# A nanobody against a bacterial glycosyltransferase

Target, a bacterial glycosyltransferase: KYIGILSRFQKRPFLKVFDYMVLLSGPEPQRSLLEDILLKSFRNTTQKVLFVRGIFSEEELENNNPNISIKNLLLGADLEEALNSSEVIISRPGYTTLMDLAKLQKKAFFIPTPGQPEQKYLAKRLQKQEMAPFCQQEEFAIQKLEKLKEYPALQDTGFGFDRSSLFGLFEGK

Starting nanobody, numbered sequentially rather than by an antibody scheme: QVQLVESGGALVQPGGSLRLSCAASGFAVSDYSSRWYRQAPGKEREWVAGMLKITGDTSYEDSVKGRFTISRDDARNTVYLQMNSLKPEDTAVYYCNVKGYDEYWGQGTQVTVSS

Predicted starting complex, target first:
Amino acid sequence: KYIGILSRFQKRPFLKVFDYMVLLSGPEPQRSLLEDILLKSFRNTTQKVLFVRGIFSEEELENNNPNISIKNLLLGADLEEALNSSEVIISRPGYTTLMDLAKLQKKAFFIPTPGQPEQKYLAKRLQKQEMAPFCQQEEFAIQKLEKLKEYPALQDTGFGFDRSSLFGLFEGK
Amino acid sequence: QVQLVESGGALVQPGGSLRLSCAASGFAVSDYSSRWYRQAPGKEREWVAGMLKITGDTSYEDSVKGRFTISRDDARNTVYLQMNSLKPEDTAVYYCNVKGYDEYWGQGTQVTVSS
Repeated sequence: KYIGILSRFQKRPFLKVFDYMVLLSGPEPQRSLLEDILLKSFRNTTQKVLFVRGIFSEEELENNNPNISIKNLLLGADLEEALNSSEVIISRPGYTTLMDLAKLQKKAFFIPTPGQPEQKYLAKRLQKQEMAPFCQQEEFAIQKLEKLKEYPALQDTGFGFDRSSLFGLFEGK
Repeated sequence: QVQLVESGGALVQPGGSLRLSCAASGFAVSDYSSRWYRQAPGKEREWVAGMLKITGDTSYEDSVKGRFTISRDDARNTVYLQMNSLKPEDTAVYYCNVKGYDEYWGQGTQVTVSS
């Protein structure tokens, strides 16, 4: 009867490679500001991190930490594989992103875009409903990721057939 | 025609080494993530090792970590599994697999570790 959450992706057999995947999106300047915060925060990590910048560029960003892999952009099957190969996804809390991560049953940590109240409202709702933690961009530190211990992976069955429950999440009610 | 053909399976003594090869034809292995699976008699097929297309990063099942190494030679269009310090419990048919939008499997090659 129910077909689950609508998403462009399919959950695949798990092949964990990355402990974290940072998936940046959205317009400048906030994309670059978050990039700087997260790269600095992960600078000395010993965990495996895939960092997707969300930009069109032929120039590769150099980094000195072999545990961090940086890609400018991943699309389609490459993005699907990256998501399926990562334990935790760090991203903005957007509708499409939420649906994709729930379909793939990923743990998520959200960082709303400053100045976009709809993202902040969604992140607060997700946290209140015990679905995913968040923090404000300027407050991010690696220690904030410890909140993930209190949350399960996002569930495919929470949204997939009823636009009314999705509207409730996005309307802040 | 699209094909994956494994080779290199053999009978070997405990502590020995083997190198499995998986030759691809009809497509470039570099366009896919590469994986090795194995299936012992009477057991379900299990994942052993993998290499991601997007980064080249590798991952291994816990019981083979440190002993097995997956690698790829793009010029020969071949995926390898180097198996060292082999144990009797490594006895299985080993299967090569590649995955992208399409998925292909080889027919398998037998590895037997026995005195």

All structures and effects on binding described here were computed predictions, not measurements.

## The CDR2 loop and nearby CDR1

The sequence containing I54W was predicted to bind more loosely than the starting design, which served as the current lead. In CDR2, I54 had packed against the target's L74, D78 and A82, with a backbone hydrogen bond to K71. The variant had no reliable docked position, perhaps because the broad indole ring did not fit a site suited to isoleucine.

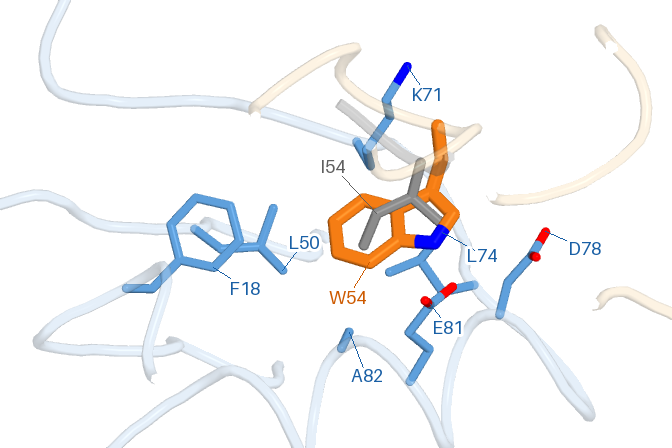
I54W, with the old side chain in gray, the new one in orange and target residues, including K71, L74, D78 and A82, in blue. The close-ups each come from a single predicted structure, whose polar contacts are dashed; the text counts only contacts that most of the models share.

With S33A+I54P, engagement with the target was expected to be impaired. Alanine removed the hydroxyl through which S33, in CDR1, had hydrogen-bonded to the target's E81, while proline shortened side chain 54 and constrained its backbone. No dependable complex emerged, and this pair alone could not show which replacement was responsible.

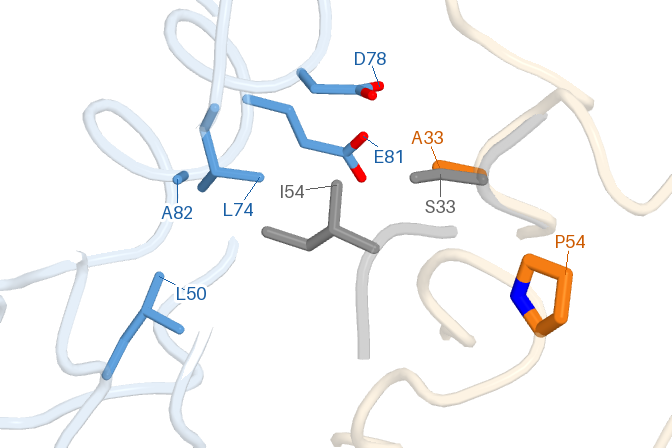
S33A+I54P laid onto the earlier design's pose, near target residues L74, D78, E81 and A82.

Against the current lead, D57T was predicted to leave a poorer binder. D57 of CDR2 had rested on the target's V17 and F18 and formed a salt bridge with K48. Neutral threonine could not supply that charge pairing, a plausible reason why the binder's placement became uncertain.

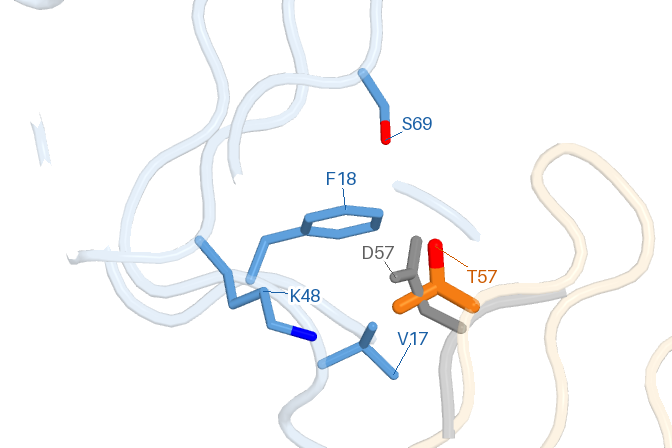
D57T beside target residues V17, F18 and K48.

## CDR3 and CDR2 along the target's helix

The variant containing G100H was predicted to bind more tightly and became the current lead. G100, in CDR3, had made no lasting contact, whereas histidine packed against the target's helical residue A77. The ring probably added useful contact surface where there had been no side chain.

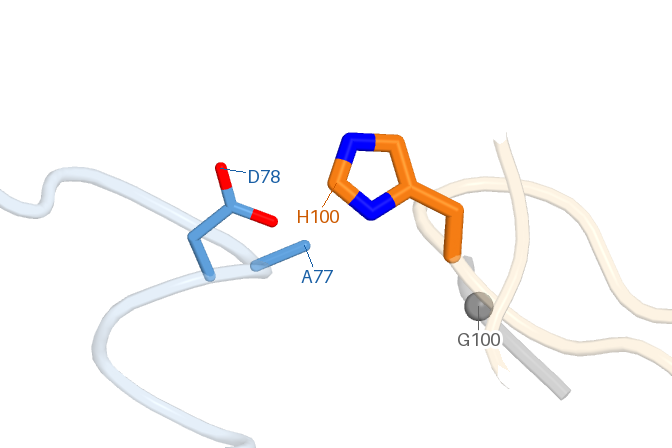
G100H near target residues A77 and D78.

Taking on L52H was expected to impair engagement severely. L52 of CDR2 had bridged two parts of the target, touching V17 and F18 in a loop and E81 and S85 in the helix. With histidine, no credible binding mode was found. A flat, polar ring was presumably a poor substitute for leucine beside the two hydrophobic residues.

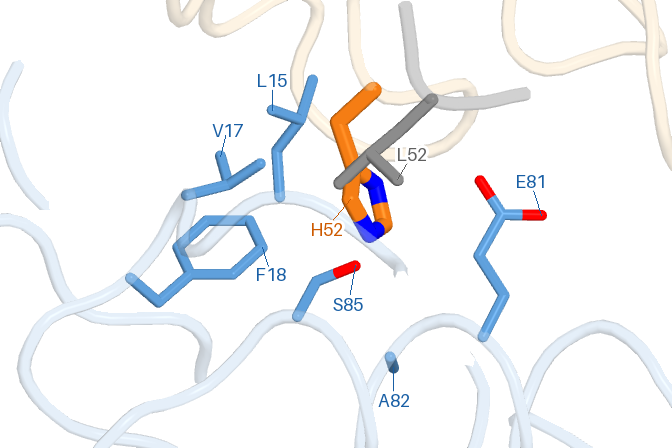
L52H among target residues V17, F18, E81 and S85.

Relative to the current lead, I54M+D57L was predicted to make a much poorer binder, and its docking was unreliable. Methionine put a flexible chain in place of the branched one packed against the target's L74 and A82, and leucine removed the charge paired with K48. The latter echoed D57T, although the two effects could not be separated.

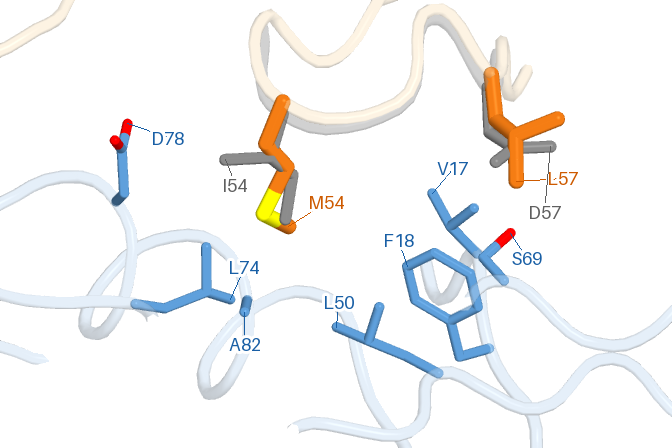
I54M+D57L with target residues V17, F18, L74, D78 and A82.

## The CDR3 edge

The sequence containing A28T+K99Y was predicted to bind with essentially unchanged tightness and was not carried forward. Position 28, in CDR1, stayed clear of the target. In CDR3, K99 had placed a positive charge near the target's R12, whereas tyrosine packed on R12 and hydrogen-bonded to both R12 and E80. The binder's S59 also gained contact with V17. These apparently favorable contacts left the lack of improvement unexplained.

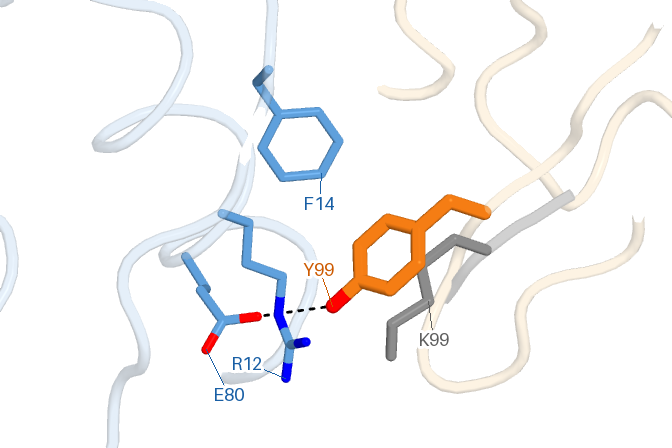
K99Y near target residues R12 and E80.

With Y101N, engagement was expected to be enhanced, and this variant became the current lead. Y101 of CDR3 had packed against the target's A77, which asparagine only grazed. Elsewhere, the binder's H100 gained a hydrogen bond to D78 and L52 reached L15, while D57 lost its contact with F18. The smaller residue may have let its neighbors settle more favorably.

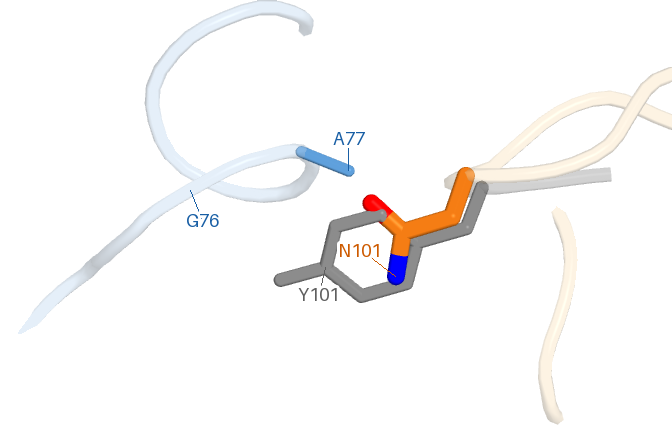
Y101N beside target residues G76 and A77.

Against the current lead, H100R was predicted to leave a poorer binder. Histidine had packed on the target's A77 and hydrogen-bonded to D78, but arginine held no persistent contact despite the nearby acid. The binder's K53 gained packing on D78, and L52 lost L15. A compact ring seemed to suit this spot better than a long, flexible cation.

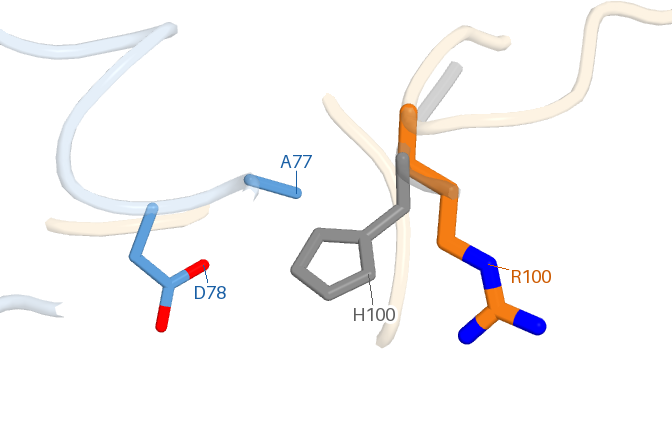
H100R near target residues A77 and D78.

## CDR1 and the flanks of CDR2

The variant containing S33H was predicted to bind more loosely. Serine's hydrogen bond to the target's E81 gave way to packing by histidine. The binder's R35 gained a salt bridge with E81, and L52 lost contact with L15. The ring may have been too bulky here, and the new salt bridge evidently did not compensate.

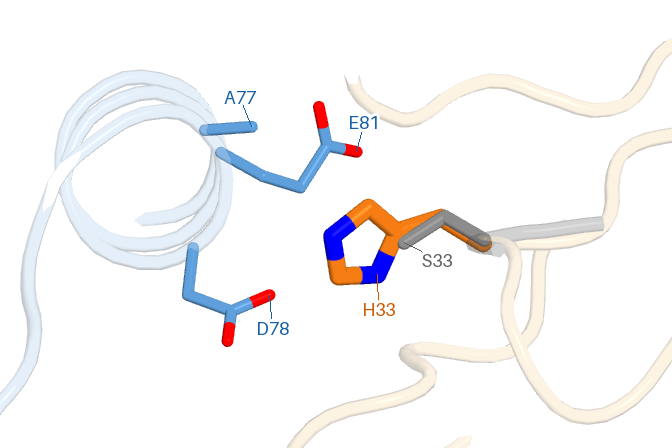
S33H with target residues A77, D78 and E81.

Adopting G50R+T55I was expected to impair engagement greatly. In CDR2, G50 had only brushed the target's L15, and T55 had packed against F18. The variant had no trustworthy pose. Arginine may have crowded a space left open by glycine, or isoleucine may have suited the F18 contact less well than threonine, but neither was tested alone.

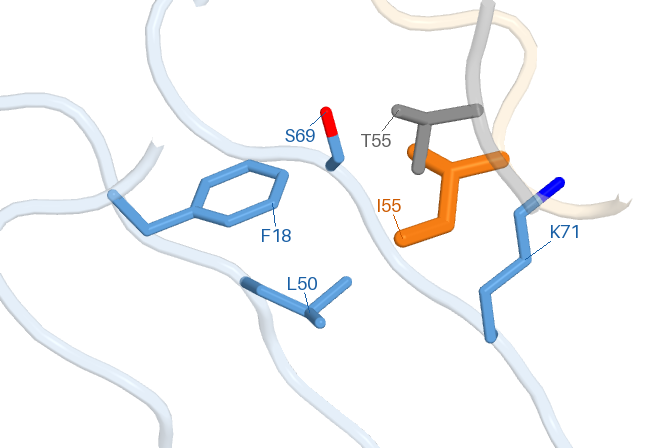
T55I near target residues F18, L50 and K71.

Compared with the current lead, S33A alone was predicted to make a better binder, and it was carried forward. Alanine gave up the hydrogen bond to the target's E81 and scarcely reached that residue, while the binder's L52 lost contact with L15. The contacts did not explain the gain, though serine's bond may not have repaid the cost of shedding water. The result also cast suspicion on proline in the earlier S33A+I54P variant, albeit in a different background.

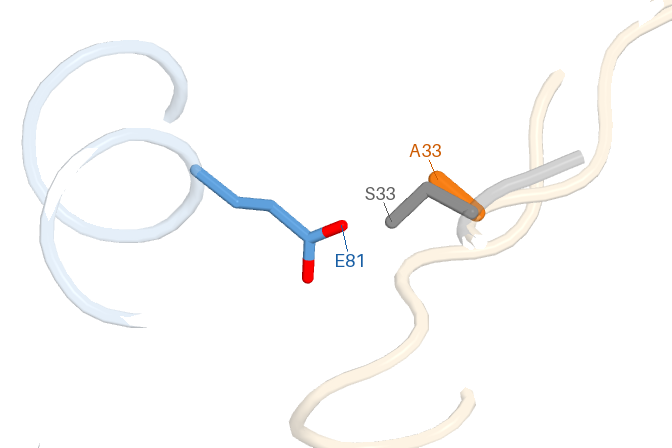
S33A beside target residue E81.

## The target's loop from R12 to F18

The sequence containing L52A was predicted to bind far more loosely and could not be placed with confidence. A methyl group presumably could not span the space that leucine had filled between the target's V17, F18, E81 and S85. Together with L52H, this suggested that the position needed both bulk and aliphatic character.

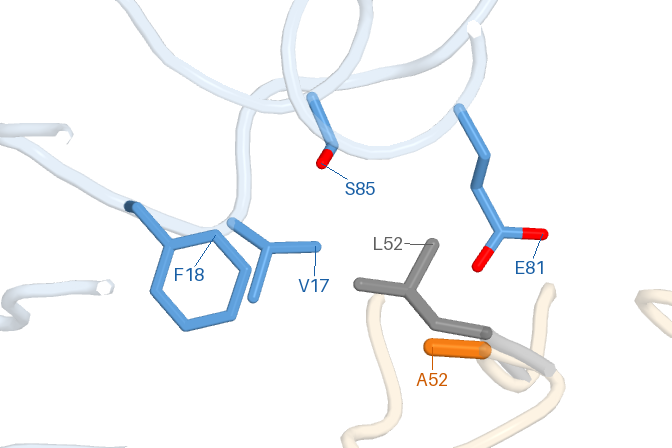
L52A laid onto the earlier design's pose, among target residues V17, F18, E81 and S85.

With R35A+S59T, engagement was expected to be enhanced, and the variant became the current lead. Position 35, in CDR1, had no stable target contact before or after. S59 of CDR2 had by then only skimmed the target's L15, K16 and V17, whereas threonine packed on L15 and V17 and hydrogen-bonded to the K16 backbone. The binder's K99 also gained packing on R12. Threonine's methyl and hydroxyl plausibly suited this loop, but removing the arginine could also have contributed.

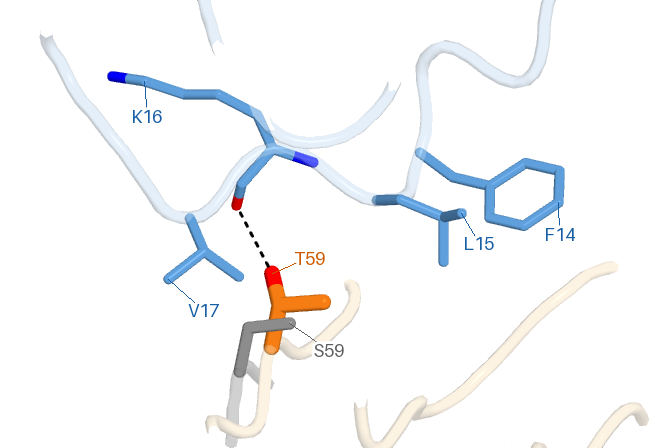
S59T along target residues F14, L15, K16 and V17.

Against the current lead, N97I was predicted to leave a much poorer binder. N97 of CDR3 had made only marginal contact with the target's R12. Isoleucine made no steady contact, and the binder shifted on the target. So faint a lost contact hardly explained the penalty, and asparagine may instead have supported the shape of CDR3.

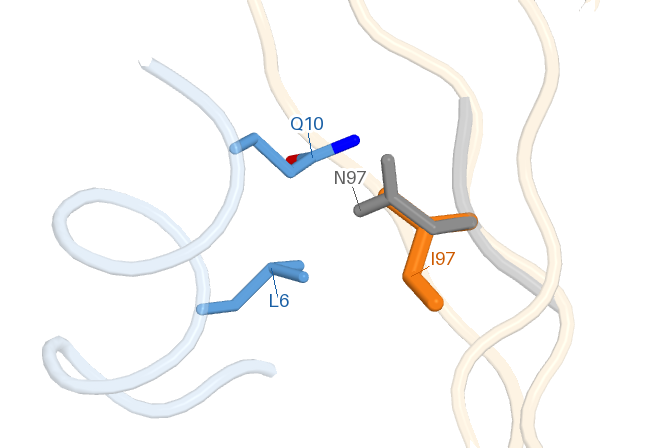
N97I, with the old binder laid onto the new pose, near target residues L6 and Q10.

## The charged contacts of CDR2

The variant containing Y32A+D57A was predicted to bind far more loosely. Position 32, in CDR1, had no regular target contact in either form. A57 still packed on the target's V17 but lost the salt bridge to K48. That loss agreed with the earlier replacements of D57, although removing Y32 might also have unsettled CDR1.

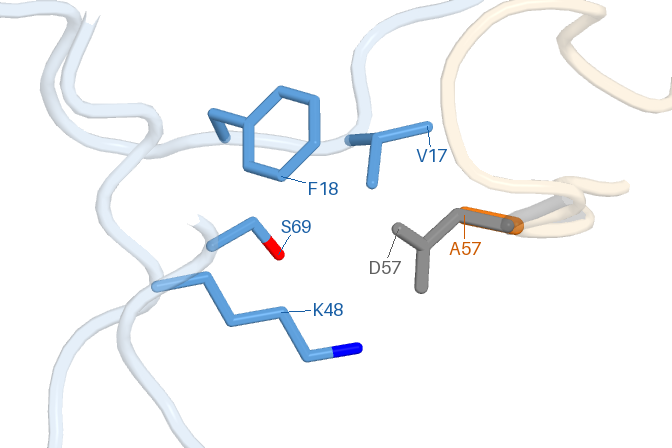
D57A near target residues V17, F18 and K48.

Taking on K53V+D57G was expected to impair engagement severely. K53 of CDR2 had packed against and formed a salt bridge with the target's D78, and its backbone had hydrogen-bonded to E81. D57 had touched V17 and paired with K48. The variant lacked both charges and had no convincing docked position, but the share due to each replacement remained unknown.

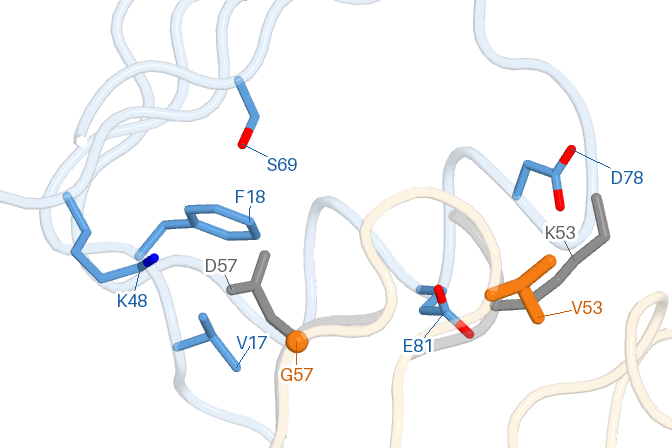
K53V+D57G laid onto the earlier design's pose, with target residues V17, K48, D78 and E81.

## The assembled interface

The best design carried S33A+R35A+S59T+G100H+Y101N. It had a confidently modelled interface and was predicted to bind far better than the starting nanobody.

Final sequence: QVQLVESGGALVQPGGSLRLSCAASGFAVSDYASAWYRQAPGKEREWVAGMLKITGDTTYEDSVKGRFTISRDDARNTVYLQMNSLKPEDTAVYYCNVKHNDEYWGQGTQVTVSS

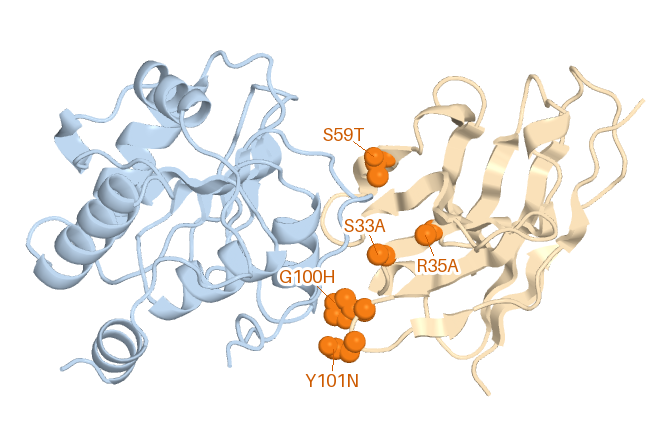
The whole final complex, with the target in pale blue, the binder in pale orange and side chains that differ from the start as orange spheres.

## What the target wanted from a binder

The predictions favored an interface carried by CDR2, with branched aliphatic side chains at its center: L52 between the target's V17, F18, E81 and S85, and I54 against L74, D78, E81 and A82. Complementary charges flanked them, with the binder's D57 paired to K48 and K53 to D78. Every variant lacking D57 fared worse, while K53 was never replaced alone. The binder's T55 and framework residue W47 covered the target's F18 and F14, respectively.

Around this core, the predictions favored histidine at binder position 100 against the target's A77, asparagine over tyrosine at 101, and alanine at 33. Threonine at 59, introduced together with alanine at 35, offered both packing and a backbone hydrogen bond to the target's L15–V17 stretch.

The changes to avoid, by these predictions, were histidine or alanine at 52, tryptophan at 54, loss of the acid at 57, histidine at 33, arginine at 100 and isoleucine at 97. Extra hydrogen bonds and salt bridges did not reliably improve predicted binding, and the favored designs kept the CDR2 core intact while adjusting the fit around it.